The surface covered here is made of strands, a neighbouring helix and nearby loops on a PDZ domain-containing protein from an unclassified Colwellia. The binder is a nanobody. No experimental affinity data support what follows: structures and outcomes alike are predictions.

Target sequence: MQYRKKLVILLFVLFSVNSFAGDKKIKIGVTWDYTASGFFSPEVDELIVNKVIANSPAEKAGLKVGDKVLSLEGCNIPGCPASKVKGYLKSDSGTELHLVIENNKGVVENLMITVG

Starting nanobody: QVQLVESGGGSVQAGGSLRLSCAASGSTLSDYNIGWFRQAPGKEREGVAALRGDDGYTYYANSVKGRFTVSLDNAKNTVYLQMNSLKPEDTALYYCAAADLGLPMSLTPEWYDYWGQGTQVTVSA

The predicted pose of the binder on its target:
Amino acid sequence: MQYRKKLVILLFVLFSVNSFAGDKKIKIGVTWDYTASGFFSPEVDELIVNKVIANSPAEKAGLKVGDKVLSLEGCNIPGCPASKVKGYLKSDSGTELHLVIENNKGVVENLMITVG
Amino acid sequence: QVQLVESGGGSVQAGGSLRLSCAASGSTLSDYNIGWFRQAPGKEREGVAALRGDDGYTYYANSVKGRFTVSLDNAKNTVYLQMNSLKPEDTALYYCAAADLGLPMSLTPEWYDYWGQGTQVTVSA
Repeated sequence: MQYRKKLVILLFVLFSVNSFAGDKKIKIGVTWDYTASGFFSPEVDELIVNKVIANSPAEKAGLKVGDKVLSLEGCNIPGCPASKVKGYLKSDSGTELHLVIENNKGVVENLMITVG
Repeated sequence: QVQLVESGGGSVQAGGSLRLSCAASGSTLSDYNIGWFRQAPGKEREGVAALRGDDGYTYYANSVKGRFTVSLDNAKNTVYLQMNSLKPEDTALYYCAAADLGLPMSLTPEWYDYWGQGTQVTVSA
């Protein structure tokens, strides 16, 4: 009787945890304010941090709301093609992304995000 | 992966209204940027409206601003496009698309990885 109750509870917990925890990972943990130019091959003009998700790779790297990305993997902004920025932002887990940012005080910083 | 299925297209007279639905499965739309796009015959696919799933921020193409409204129903995992004051130039195949929140929210199709098959909207003069 006691083992049946424990088994049923364990089964529901395992399904819930597997369904909830295992299929979604926060790769970087920001949302962006963004502008671009060009019609067919857009280039990024501004890429600015809108939100940083708590306990994310971006937060751990020290990225703050309002930080302006000046370079992503050596691709300068403004000017970096949107397709390149997309490729970097979709990097595999464990990739170290090197950013150069300008913070809201105008200070340029080098940051490294390890993709989650 | 998220799968998207549009519905609600049809034929309507100019000045009429339609509501498109985009039902999602496989993932929760609140984890995505969602965009509505349209393509008329012989034209490039263009962004109509976008919604950031986590906070509900919306953006509209100038050609539809004030007439179209995008909204998200989290309980139904469905995005809607309410289209009012329809014009013949709104005639197109309408697509729903999704991109991970970590990508910029945009009316540019390049950013979106997941696409529905589209629903036809036809507006008669």

Residues are numbered sequentially along each chain, not by an antibody scheme. Each variant is compared with the template, the best design so far, beginning with the starting nanobody.

## L101, G102 and D113

If the template acquires L101→Q, G102→F and D113→L, which way is binding predicted to move? Sharply downward, with no dependable pose. In the template's CDR3, L101 grazes target V30 and T31, G102 makes a backbone hydrogen bond to target W32, and D113 forms salt bridges with target K86 and K90. Crowding at the strand or lost charge pairing could contribute, but no single mutation can be blamed.

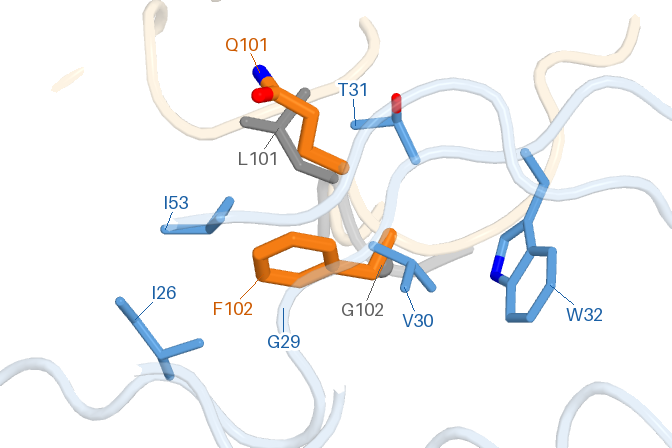
G102→F and L101→Q, laid onto the earlier pose near target V30, T31 and W32, with old side chains gray, new ones orange and target residues blue. Only one of the repeated predictions is pictured each time, with dashes for its possible hydrogen bonds; a bond that most other predictions lack is treated as absent in the text.

## Arginine at 111

What does W111→R do to the predicted strength of the complex? It weakens it greatly, leaving the placement uncertain. This CDR3 tryptophan hydrogen-bonds to target Y34 and rests against Y34, A82, V85 and K86, spanning strand and helix. Arginine probably cannot replace that broad ring, and it brings positive charge near a lysine.

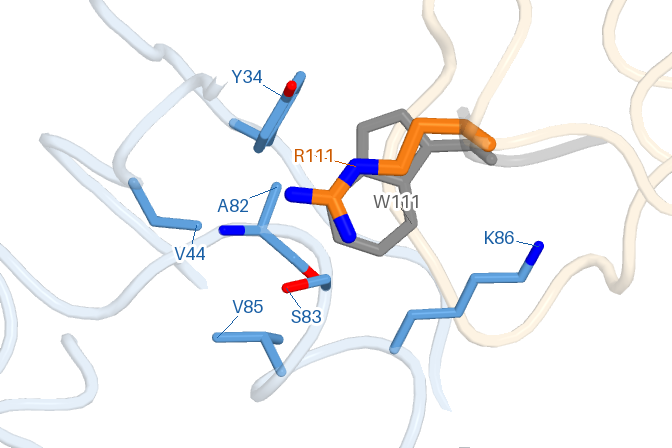
W111→R, laid onto the earlier pose beside target Y34, A82, V85 and K86.

## Serine at 31

What is the computed binding outcome of D31→S? No meaningful shift, so the template stays. D31, in CDR1, lies against target K24 and forms a salt bridge with it, while serine has no lasting contact. That ion pair seems dispensable, as solvent-exposed ones often are.

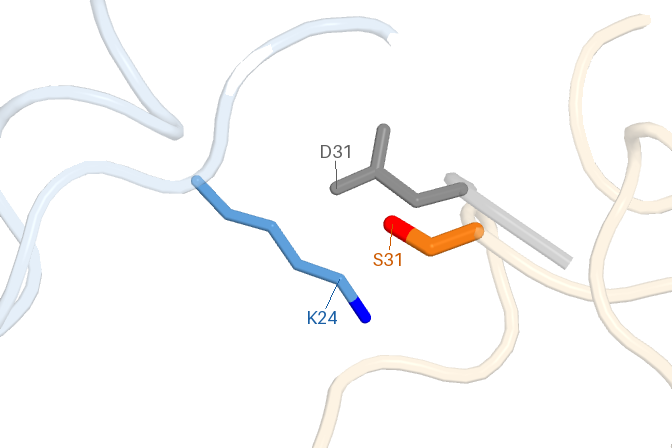
D31→S with target K24.

## Glycine at 55

Could D55→G give the nanobody a tighter hold? No, the predicted hold is looser. D55, in CDR2, forms a salt bridge with target K51, and the glycine variant has no reliable pose. Losing the charge may matter, as may the extra freedom glycine gives the loop.

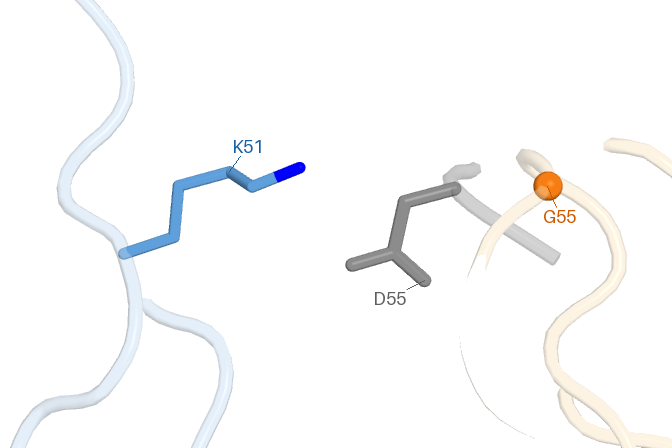
D55→G with target K51.

## Aspartate at 108

Suppose the template gains T108→D: where does predicted binding go? Upward, and this variant becomes the template. The CDR3 threonine brushes target Y34 and P42, whereas aspartate brushes only P42. These contacts do not explain the gain, though added negative charge may suit a lysine-rich site.

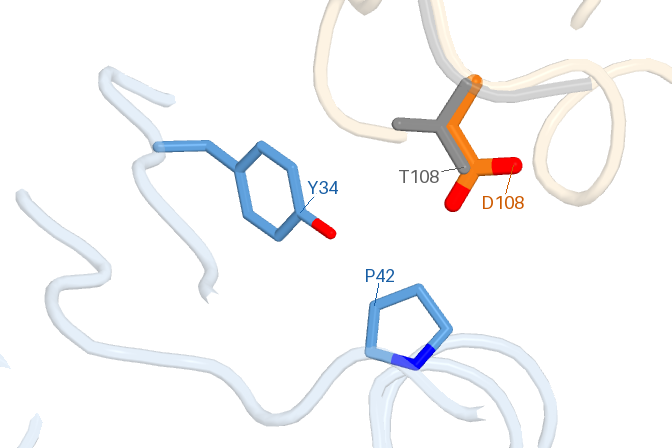
T108→D with target Y34 and P42.

## L101, L103 and S106

What do L101→F, L103→Q and S106→T do to the modelled complex? They weaken it severely, and no trustworthy pose emerges. In the template, these CDR3 residues all touch the target: L101 meets T31, L103 lies along K86, L89 and K90, and S106 meets Y34. A polar glutamine may fit poorly against the helix's hydrocarbon surface, but the mutations' effects cannot be separated.

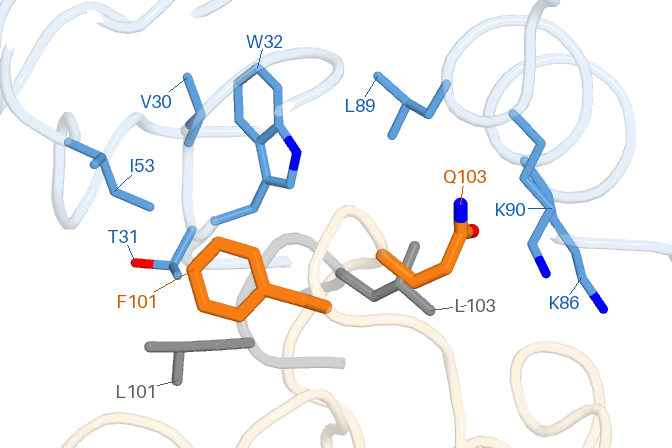
L103→Q and L101→F near target T31, W32, K86, L89 and K90.

## Lysine at 102

What binding outcome is predicted for G102→K? A large reduction, with the pose left unresolved. G102 hydrogen-bonds through its backbone to target W32. Lysine has the same backbone groups, so the likely problem is too little room for a side chain, or a loop shape that needs glycine.

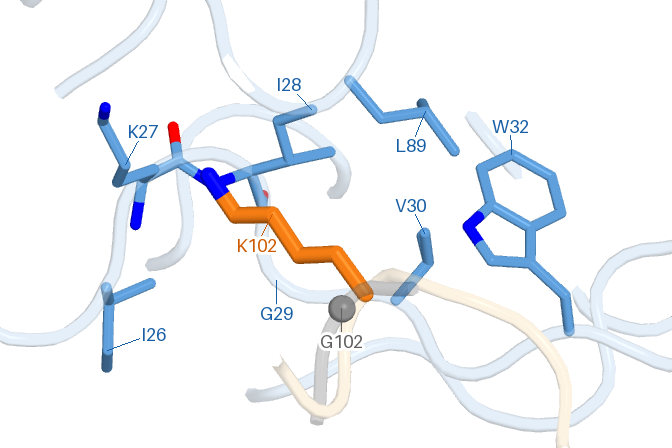
G102→K, laid onto the earlier pose near target I28, V30, W32 and L89.

## Phenylalanine at 103

Could L103→F tighten the nanobody's grip? No, it is expected to loosen it. Phenylalanine touches the same target residues as leucine, K86, L89 and K90, so the contacts alone give no explanation. A branched leucine may simply nestle between L89 and the lysine stems better than a rigid ring.

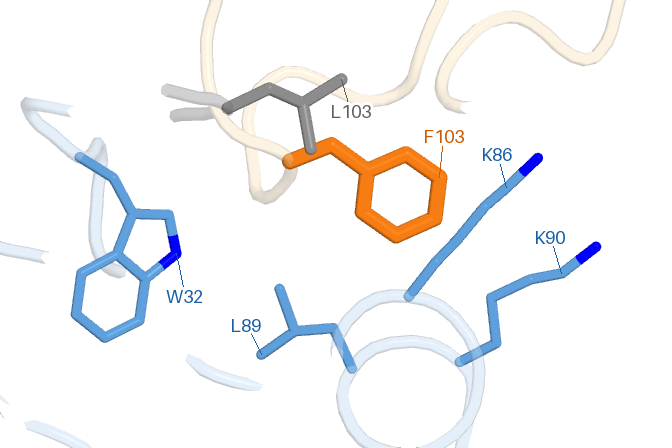
L103→F with target W32, K86, L89 and K90.

## Aspartate at 111

If the template takes on W111→D, which direction does computed binding move? Steeply downward, with no settled pose. Aspartate might seem a good partner for target K86, but it cannot cover Y34, A82 and V85 as tryptophan does. Both charges fare badly here, which suggests that the large nonpolar surface is what counts.

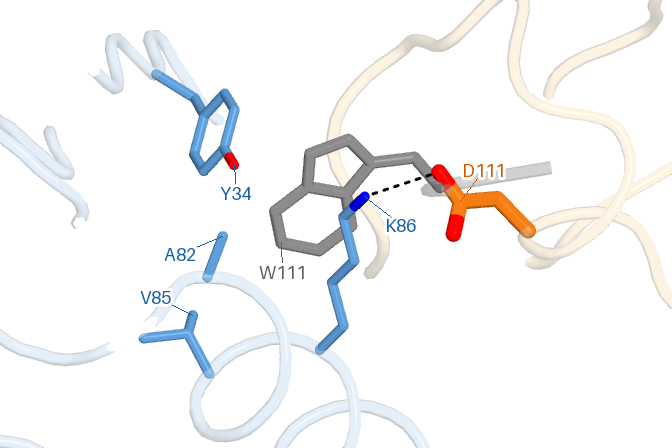
W111→D with target Y34, A82, V85 and K86.

## Arginine at 111, alongside D108

What does W111→R do to predicted strength now that the template carries D108? It again weakens it greatly, and the placement is again uncertain. The tryptophan still hydrogen-bonds to target Y34 and fills the space between that ring and the helix. The gain at binder position 108 does not appear to make it replaceable.

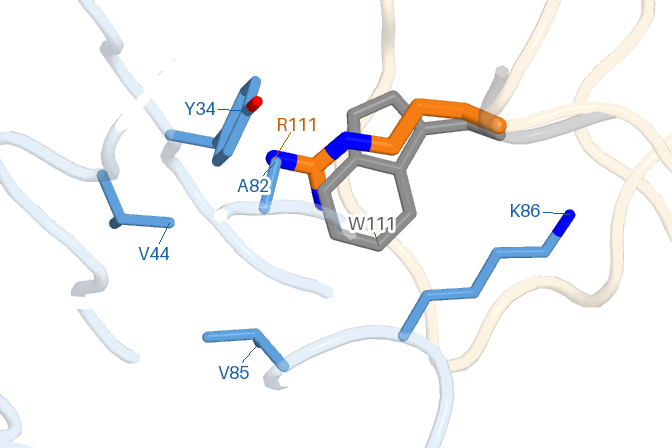
W111→R, laid onto the earlier pose among target Y34, V44, A82, V85 and K86.

## Serine at 104

What is the modelled outcome of P104→S? A large drop in binding, with no convincing pose. P104, in CDR3, sits against the aromatic rings of target W32 and Y34. Proline pairs well with aromatic faces and restrains its own backbone, and serine probably gives up both advantages.

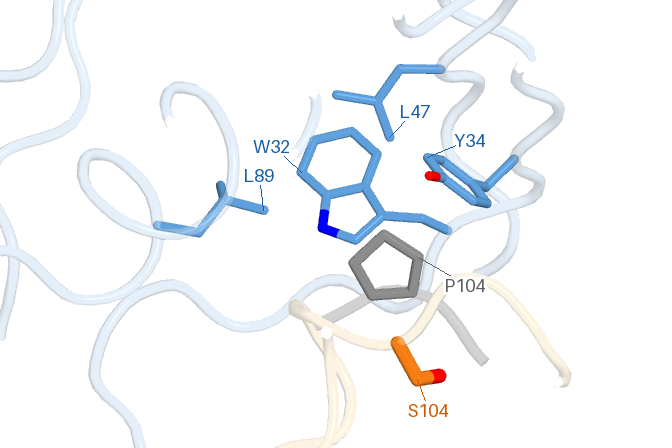
P104→S, laid onto the earlier pose near target W32, Y34, L47 and L89.

## Asparagine at 101

Could L101→N secure a firmer hold? No, the computed hold is weaker. Leucine rests against target T31 in this template, whereas asparagine only skims V30 and T31. The shorter, polar side chain likely covers this part of the strand less well.

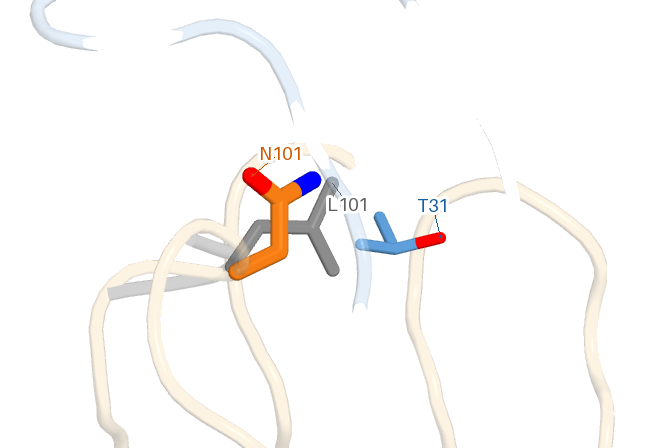
L101→N with target T31.

## Glutamate at 113

Were the template to acquire D113→E, where would predicted binding move? Probably nowhere, and the mutation is not kept. Aspartate pairs with target K86 and K90, glutamate only with K90. Meanwhile, binder P104 gains contact with target L89 and binder L103 loses contact with K86. Either acid seems to serve, perhaps because these small changes offset one another.

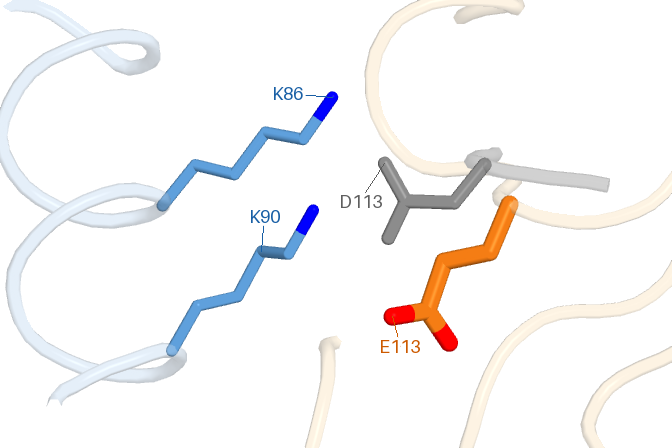
D113→E with target K86 and K90.

## Asparagine at 55

What does D55→N do to the computed strength of the complex? It lowers it sharply, leaving no dependable pose. In this template D55 only grazes target N50 and K51, so direct contacts hardly account for the loss. Asparagine has nearly the same shape but no charge, which points to a role for negative charge near K51.

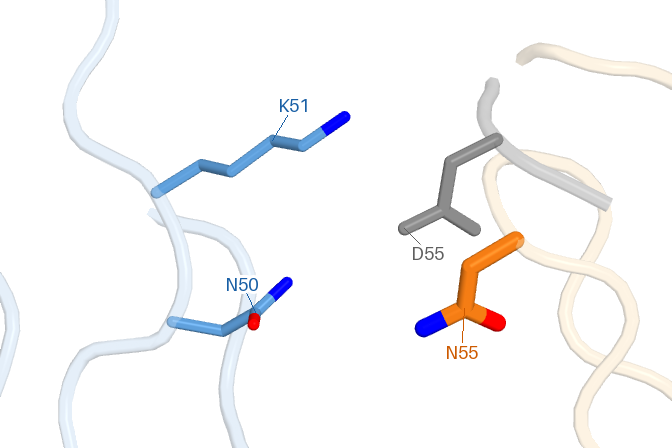
D55→N with target N50 and K51.

## Threonine at 104

What is the expected binding outcome of P104→T? A large reduction, and the nanobody cannot be placed reliably. Threonine has a methyl group that serine lacks, yet it too is a poor substitute against target W32 and Y34. Proline's ring, through its packing or its rigidity, seems to be the important feature.

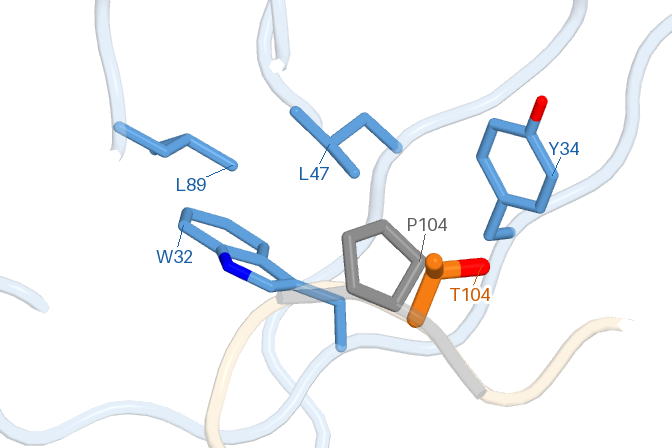
P104→T, laid onto the earlier pose near target W32, Y34, L47 and L89.

## Alanine at 109

Could P109→A give a tighter hold on the target? Yes, a much tighter one is predicted, and this variant becomes the template. Neither residue at this CDR3 position keeps contact with the target, but the neighbouring binder residue D108 gains a hydrogen bond to target Y34. Removing proline's constraint may let the loop bring that aspartate into place.

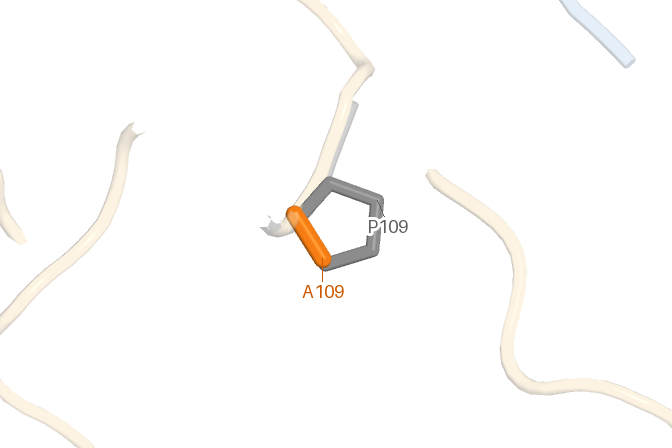
P109→A, with the old binder laid onto the new pose and no target residue close enough to draw.

## Glycine at 55, alongside A109

If this template acquires D55→G, which way does modelled binding go? Far downward. D55 only brushes target N50 here, and glycine makes no lasting contact. However, the pose shifts and binder D54 loses its salt bridge with target K51. D55 may therefore help hold its acidic neighbour in position, through charge or loop shape.

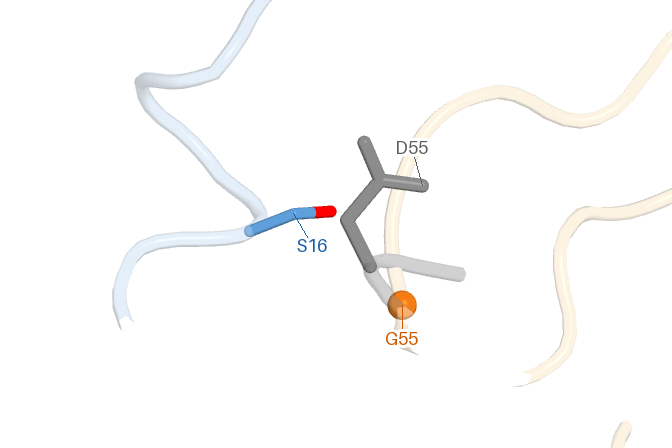
D55→G, with the old binder laid onto the new pose and target S16 drawn.

## Y57, Y59 and L107

What do Y57→D, Y59→V and L107→R do to the predicted strength of the complex? They strengthen it, and all are carried forward. None of these positions, 57 and 59 in CDR2 and 107 in CDR3, has a steady target contact before or after. Binder E110 does gain packing against target A82, which suggests an indirect adjustment, but no individual mutation can take the credit.

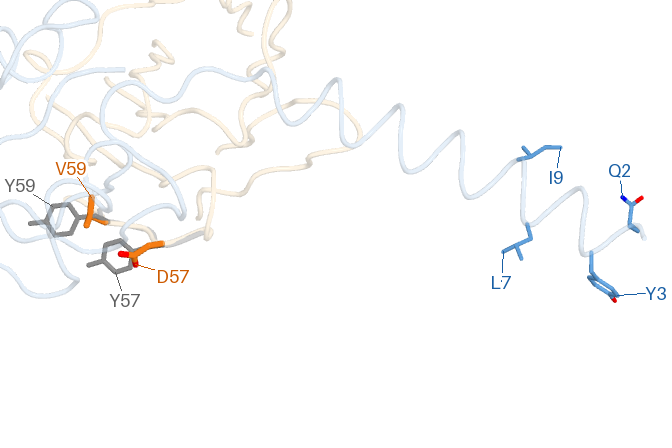
Y57→D and Y59→V, with target Q2, Y3, L7 and I9.

## The resulting design

The last variant is the best overall. It carries Y57→D, Y59→V, L107→R, T108→D and P109→A, has a confidently modelled interface, and is predicted to bind far better than the starting nanobody.

Final nanobody: QVQLVESGGGSVQAGGSLRLSCAASGSTLSDYNIGWFRQAPGKEREGVAALRGDDGDTVYANSVKGRFTVSLDNAKNTVYLQMNSLKPEDTALYYCAAADLGLPMSRDAEWYDYWGQGTQVTVSA

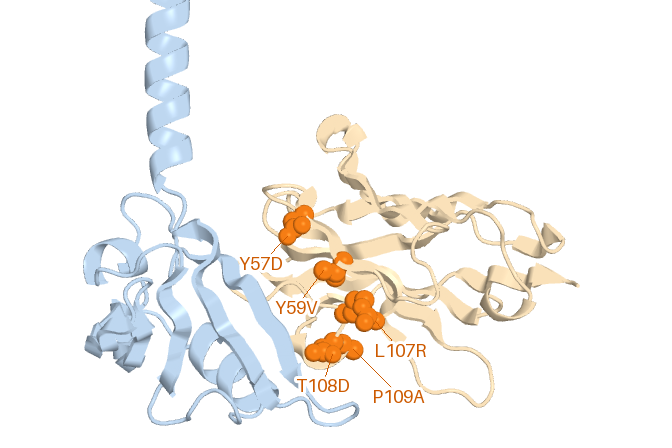
The whole final complex, with the target pale blue, the binder pale orange and the side chains that differ from the start as orange spheres.

## What this target wants

The predictions favor a CDR3 that fits closely between the target's W32–Y34 strand and its A82–K90 helix. Binder W111 supplies a large aromatic ring against Y34, A82, V85 and K86, and P104 supplies a compact ring against W32 and Y34. Glycine at 102 lets the backbone reach W32. Leucine is preferred at 101, beside the strand, and at 103, along the helix.

Around this core, the models favor acids. Binder D113 pairs with target K86 and K90, with glutamate doing about as well, and D54 pairs with target K51, apparently supported by D55. D108 hydrogen-bonds to target Y34 once alanine replaces proline at 109. The final model also has binder R52 bonding to target W32 and D33, S106 against Y34, E110 against the helix, and framework E44 against F39 and F40, though none of these binder residues is tested alone.

The predictions argue against a charge at binder position 111, a small polar residue at 104, a long side chain at 102, phenylalanine at 103, asparagine at 101, and glycine or asparagine at 55. D31 can give up its salt bridge with little computed effect. The predicted gains all come from positions with little or no direct contact when mutated, so the models favor keeping the core and adjusting the loop residues around it.